Designing a nanobody against an actinomycete alpha/beta hydrolase

The target, an alpha/beta hydrolase from Actinomycetes (possibly one domain of it): MIQRKDVQFRADGAVQLRGWLFLPDGPGPHPAITMAHGYAAAKEHGLEPFARAFAESGFVVLVHDHRGFGASDGRPRQDVDPWRQIADWRRATSFLESLPEV

The starting binder, a 125-residue nanobody: QVQLVESGGGLVQAGGSLRLACIASGRLSDDYMDAWFRQAPGKEREFVAAIDWSGSQTYYGESVKGRFTISRDNAKNTVYLQMNRLKPEDTAVYFCAAMDIRPGRKILILEPPFWGQGTQVTVSS

The site was largely hydrophobic. It comprised the target's strand from Ala32 to Met35, a helical face bearing Phe50, Ala53 and Phe54, and another bearing Trp89, Thr93 and Leu96. The binder's CDR3 ran along the strand, making backbone hydrogen bonds through Lys106, Leu108 and Leu110, while its Met33, Phe37, Phe47, Tyr59 and Met99 covered the Phe50 helix.

All structures and binding effects described here were computed, and none was measured. Numbering is sequential along each chain and follows no antibody scheme. Each mutant was compared with the parent sequence, meaning the best design up to that point.

1. G55N, K106R and P113E together were expected to weaken the complex. Binder positions 55 and 113 had no steady target contact before or after, and Arg106 retained the backbone hydrogen bond to target Ala32. The binder's Lys65 gained a salt bridge to target Glu56 and its Glu111 reached target Trp89, while its Pro112 left target Gly38. These shifts did not clearly explain the decline, and the parent sequence was retained.

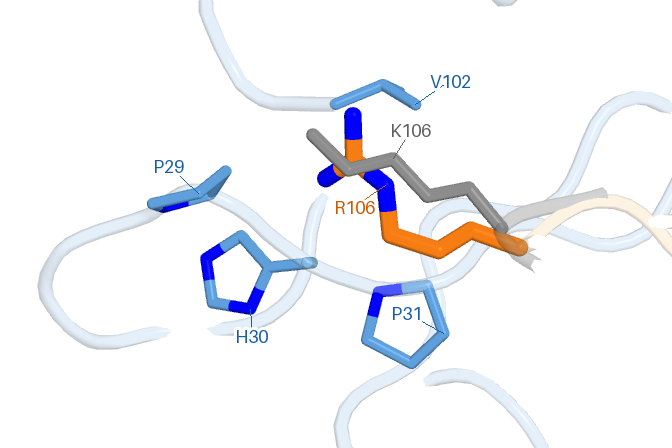
K106R near target Pro29, His30, Pro31 and Val102, with the old side chain gray, the new one orange and the target's residues blue. Dashes in these pictures mark polar contacts in a single prediction; the text goes by what most predictions agree on, which may be fewer bonds.

2. With P113A, the predicted association seemed to hold. Neither proline nor alanine at this CDR3 position touched the target steadily, so the ring was probably dispensable. The new Lys65 and Glu111 contacts of mutant 1 reappeared without evident benefit, and the mutation was not kept.

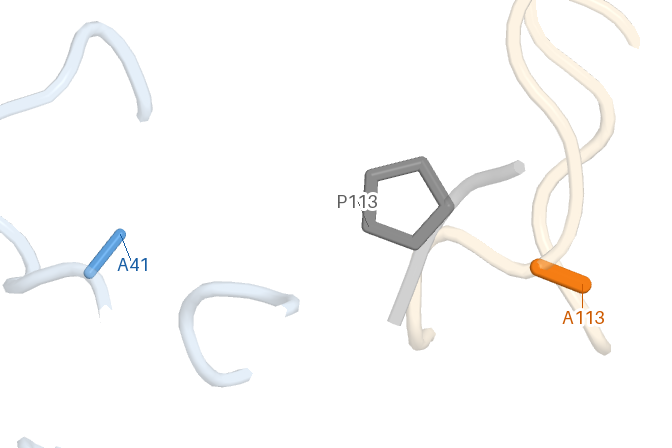
P113A beside target Ala41.

3. Per the model, binding after L110P, P112E and P113R fell far below that of the parent sequence. The binder's Leu110 had rested against target Ile33, Met35, Phe50 and Phe54 and hydrogen-bonded to the Thr34 backbone, but the mutant could not be placed reliably. Proline lacks an amide hydrogen and fits poorly into paired strands, a plausible cause, although the other mutations may have contributed.

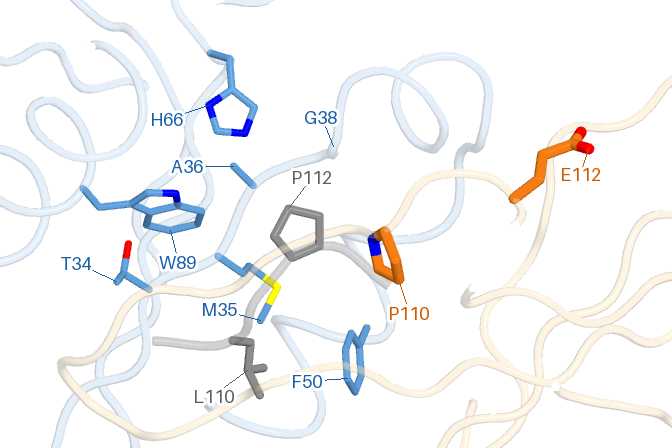
L110P and P112E laid onto the parent's pose, near target Thr34, Met35, Gly38 and Phe50.

4. The predicted affinity of the A50V, R102E, L110Y mutant sank far below the parent's, and no dependable pose emerged. The binder's Ala50 and Arg102 had only grazed target Phe50 and Trp89, respectively. Suspicion therefore fell on position 110, where a bulky, hydroxyl-bearing ring may not have fitted the space that held leucine.

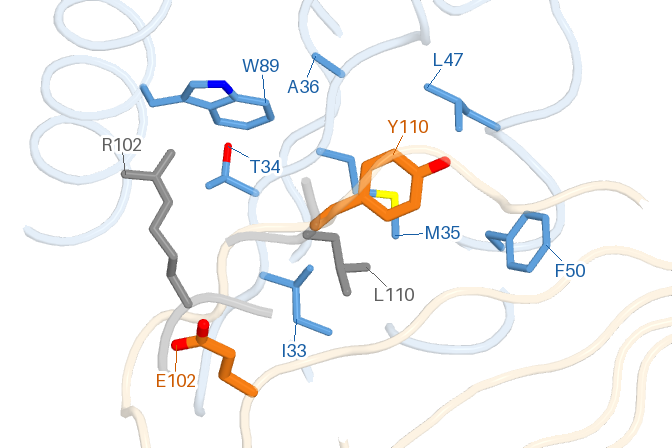
L110Y and R102E, with target Ile33, Met35, Phe50 and Trp89.

5. L110S with P112T was expected to weaken the complex. The binding geometry again became uncertain. Small, polar serine would cover little of the hydrophobic patch that binder Leu110 had occupied, though replacing Pro112, which had lain against target Gly38, could also have mattered.

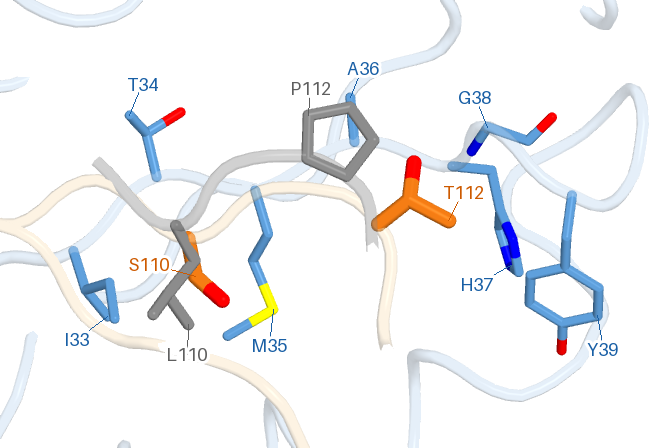
L110S and P112T along target Ile33 to Tyr39.

6. With A50M and R102L, the modelled association stayed about the same. In CDR2, Met50 reached target Phe54, whereas alanine had only brushed target Phe50. In CDR3, Leu102 gave up arginine's faint contact with target Trp89. The effects may have been small or may have cancelled, and neither mutation was kept.

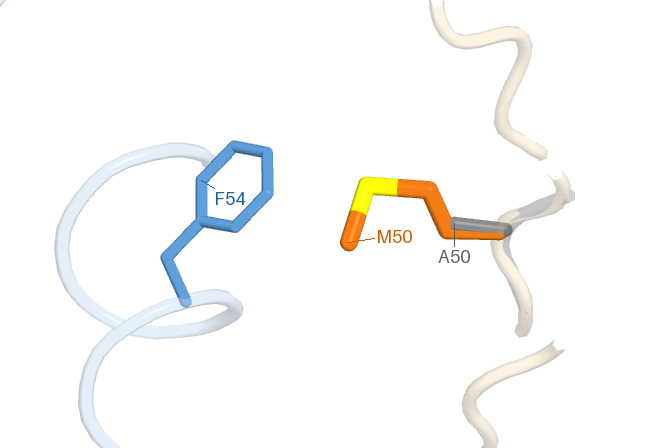
A50M beside target Phe54, with the old binder laid onto the new pose.

7. Per the model, binding after L108F moved upward. This CDR3 residue kept its backbone hydrogen bonds to target Ala32 and Thr34, while its side chain exchanged contact with target Ile33 for target Phe59. The larger ring probably made a favorable aromatic contact without disturbing the strand pairing. Binder Ile107 also reached target Val102, and the Lys65 salt bridge to target Glu56 formed. This mutant became the parent sequence.

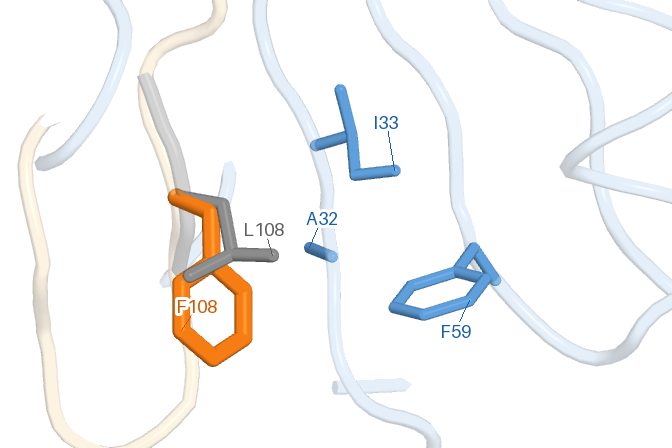
L108F with target Ala32, Ile33 and Phe59.

8. The predicted affinity of the M99Y, G104T, K106R mutant rose above the parent's. Binder Tyr99 lay against target Phe50 as methionine had, position 104 still had no steady contact, and Arg106 kept the backbone bond to target Ala32. Elsewhere, binder Met33 gained target Phe50, binder Phe37 gained target Leu47, and binder Phe47 formed a backbone bond with target Gly46, although Ile107 lost target Val102. Closer packing around Phe50 was a reasonable explanation, but no single mutation could be credited. All three were carried forward.

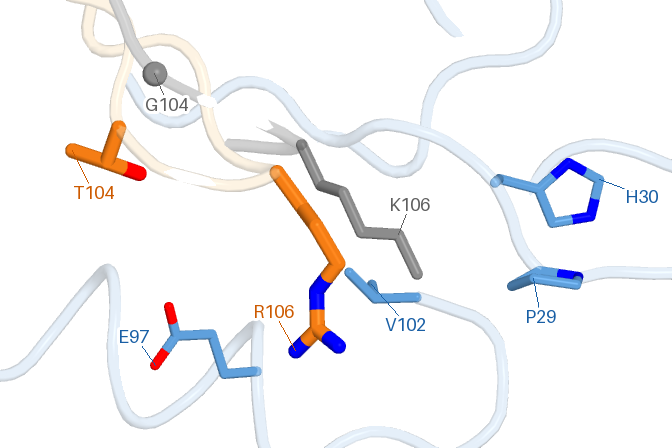
K106R and G104T near target Pro29, His30, Glu97 and Val102.

9. Q57R was expected to leave the complex essentially unchanged. In CDR2, glutamine had made no steady contact, and arginine only skimmed target Phe59. The binder's Phe47 lost its bond to target Gly46 and its Glu111 slipped off target Trp89, at no evident cost. The parent sequence stood.

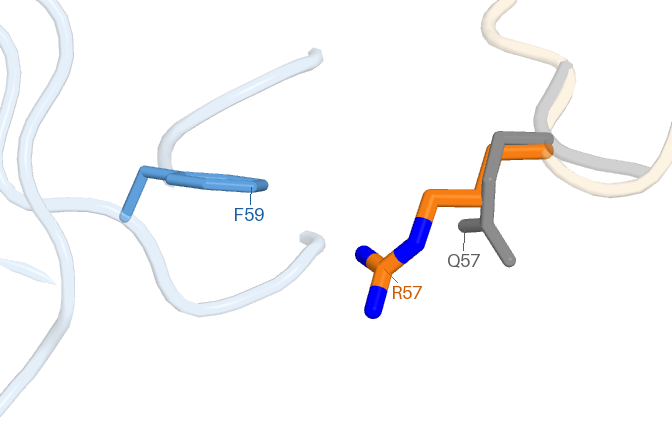
Q57R beside target Phe59.

10. With D100K and P113E, the predicted association improved. Neither CDR3 position touched the target steadily before or after. Binder Leu110 picked up contact with target Ile33, and binder Pro112 left target Gly38. The altered charges may have influenced the loop's shape, but the contacts gave no clear explanation. Both mutations entered the parent sequence.

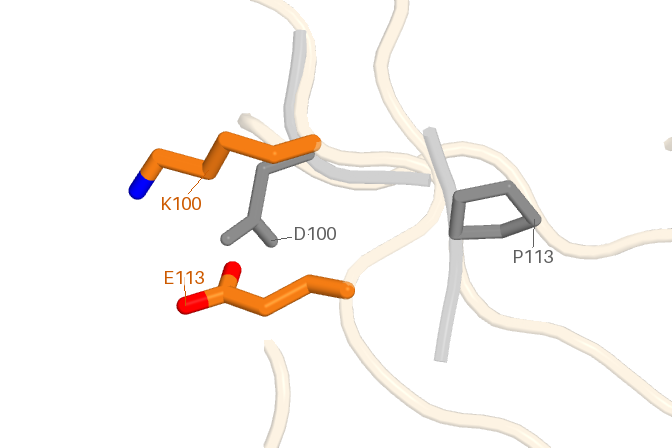
D100K and P113E, with no target residue close enough to be drawn.

11. Per the model, binding after F108P and E111T moved downward. Binder Thr111 touched target Trp89 as glutamate had. Pro108 met target Ile33 and kept the backbone bond to Thr34, but lost both the bond to Ala32 and the contact with target Phe59. Removing the amide hydrogen and aromatic ring was the likelier cause, although it was not tested alone.

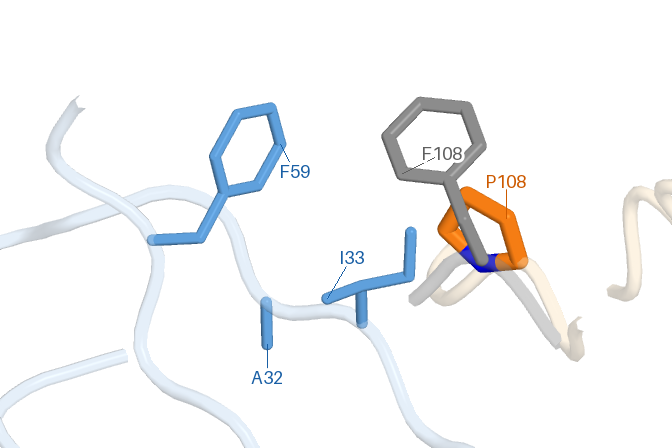
F108P with target Ala32, Ile33 and Phe59.

12. The predicted affinity of the L110N mutant sank far below the parent's. Leucine had sat against target Ile33 and Phe54 and bonded to the Thr34 backbone, whereas the asparagine mutant had no trustworthy pose. Here the effect of binder position 110 was isolated. Asparagine is close to leucine in size, so the likely problem was a polar amide on a surface that offered it few hydrogen-bonding partners.

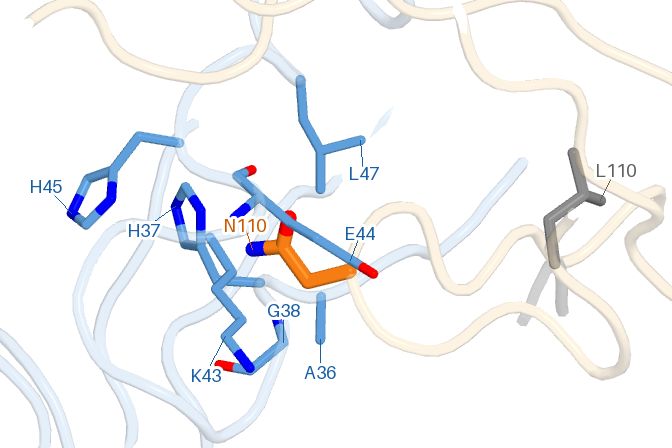
L110N laid onto the parent's pose, near target Ala36, His37, Gly38 and Leu47.

13. Y59I with I107H was expected to weaken the complex greatly. In CDR2, Ile59 kept target Ala53 and Phe54 but lost tyrosine's reach to Ser57. In CDR3, His107 kept isoleucine's contacts with target Ala32, Thr93, Leu96 and Glu97, adding Thr34 and a hydrogen bond to Glu97. Meanwhile, binder Phe47, Lys65 and Ile109 lost their links to target Gly46, Glu56 and Thr34, respectively. The new hydrogen bond did not compensate, perhaps because burying histidine was costly or because the tyrosine ring was needed.

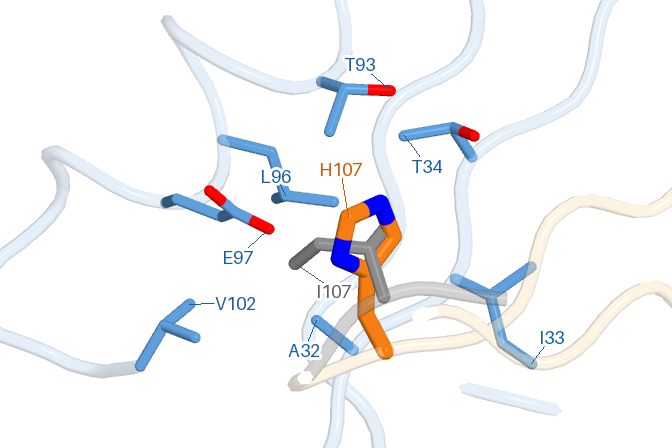
I107H among target Ala32, Thr34, Thr93, Leu96 and Glu97.

14. With R106Y, I107P and L110F, the modelled association deteriorated sharply, and the binder could not be positioned with confidence. Its Arg106 had been only lightly engaged, but Ile107 had bridged the target's strand and the Thr93 helix. Proline there could have distorted CDR3, and phenylalanine may have been too bulky at binder position 110. The causes could not be separated.

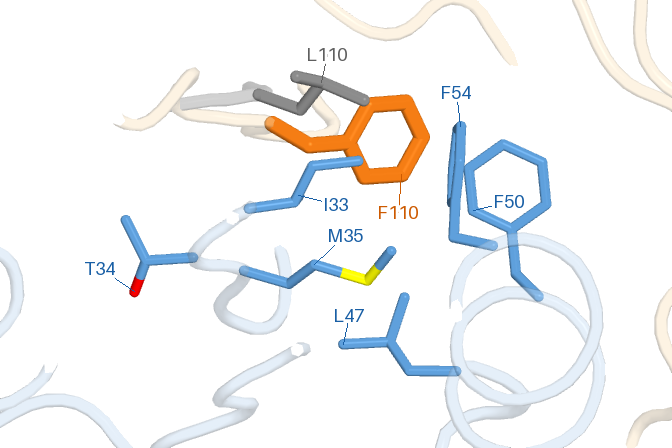
L110F with target Ile33, Met35, Phe50 and Phe54.

15. Per the model, binding after M33L, F108P and E111T declined. In CDR1, Leu33 added target Phe50 to methionine's contact with Phe54, and binder Thr111 stayed on target Trp89. As in mutant 11, binder Pro108 lost the bond to target Ala32 and the contact with target Phe59. The extra CDR1 packing apparently could not make up for this.

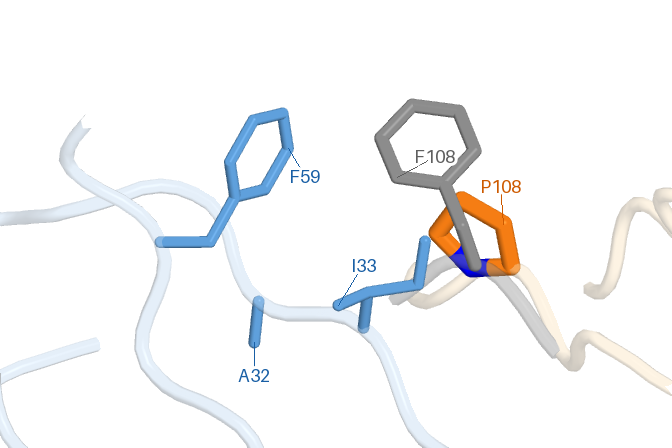
F108P next to target Ala32, Ile33 and Phe59.

16. The predicted affinity of Q57R, now tried on the newer parent sequence, stayed about level. Neither glutamine nor arginine made steady target contact, consistent with this CDR2 position lying at the margin of the interface. The mutation was not kept.

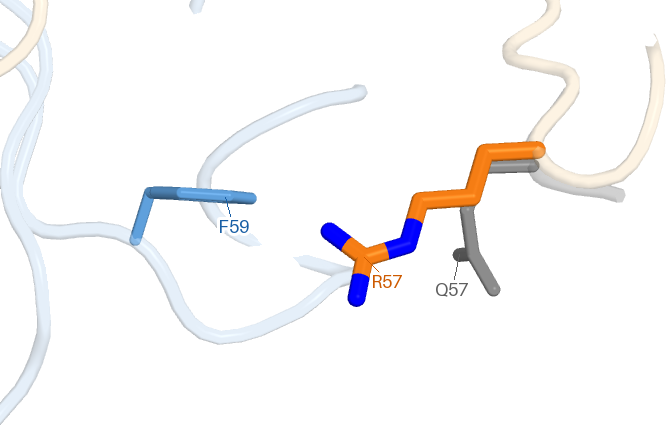
Q57R in the vicinity of target Phe59.

17. R102L was expected to weaken the complex. Binder Arg102 had just reached target Trp89, and leucine made no steady contact. So faint a contact explained the result poorly, though arginine may have offered a weak cation–π interaction or supported CDR3. In mutant 6, A50M or the different parent may have masked the cost. Arginine was retained.

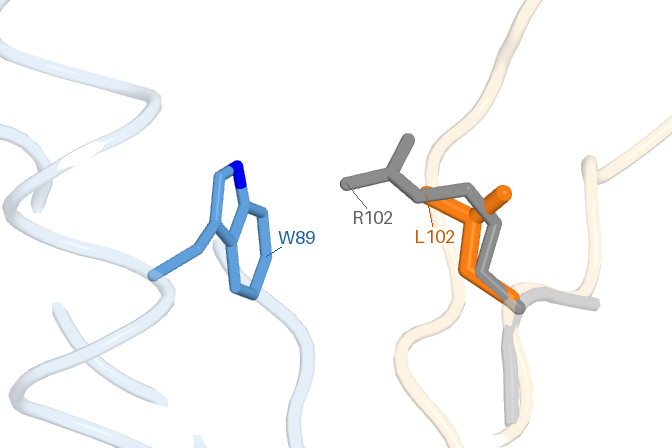
R102L near target Trp89.

18. With Y59H, I109F and L110M, the predicted association deteriorated severely, leaving no reliable pose. Binder Tyr59 had covered target Ala53, Phe54 and Ser57, Ile109 had nestled among target Thr34, Trp89 and Thr93, and Leu110 had met target Ile33 and Phe54. Both CDR3 replacements were hydrophobic, which suggested that shape mattered too, although Y59H could also have been responsible.

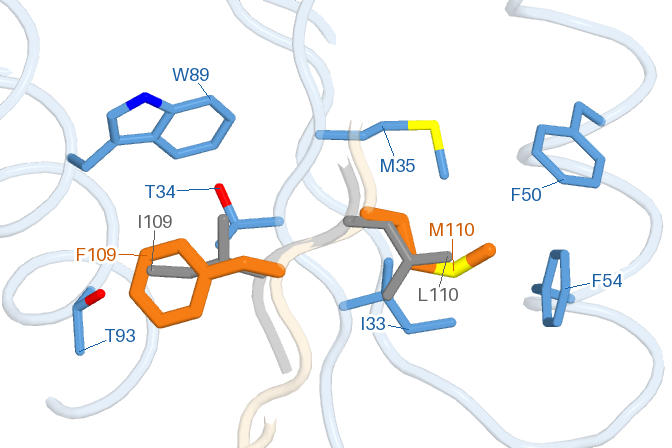
L110M and I109F with target Ile33, Thr34, Phe54, Trp89 and Thr93.

The best design overall was mutant 10, which carried M99Y, D100K, G104T, K106R, L108F and P113E. It had a confidently modelled interface and was predicted to bind far better than the starting nanobody.

Its sequence: QVQLVESGGGLVQAGGSLRLACIASGRLSDDYMDAWFRQAPGKEREFVAAIDWSGSQTYYGESVKGRFTISRDNAKNTVYLQMNRLKPEDTAVYFCAAYKIRPTRRIFILEPEFWGQGTQVTVSS

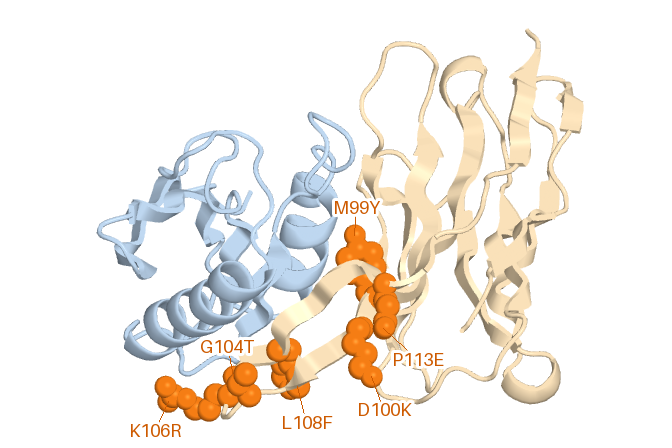
The final complex, with the target pale blue, the binder pale orange and the side chains that differ from the start as orange spheres.

For this target, the predictions favored a CDR3 paired with the backbone of target Ala32 and Thr34, with hydrophobic side chains on both sides of that strand. On one side, binder Ile107 and Ile109 met the helix bearing target Trp89, Thr93 and Leu96. On the other, binder Phe108 reached target Phe59, the only improvement traced to a single mutation, and Leu110 met target Ile33 and Phe54. Every mutant that replaced Leu110 lost its reliable pose, though only asparagine was tested alone.

The favored design also surrounded target Phe50 with the binder's aromatic Phe37, Phe47 and Tyr99, and covered target Phe54 with the binder's Met33 and Tyr59. At the edges, the predictions preferred arginine to leucine at binder position 102 and were indifferent to Q57R. The salt bridge from binder Lys65 to target Glu56 appeared in better and worse mutants alike, so it was a poor guide by itself.

The predictions argued most directly against a polar residue at binder position 110. From combined mutations, they also argued against proline at 107, 108 or 110, aromatic rings at 109 or 110, histidine at 107, and replacing Tyr59.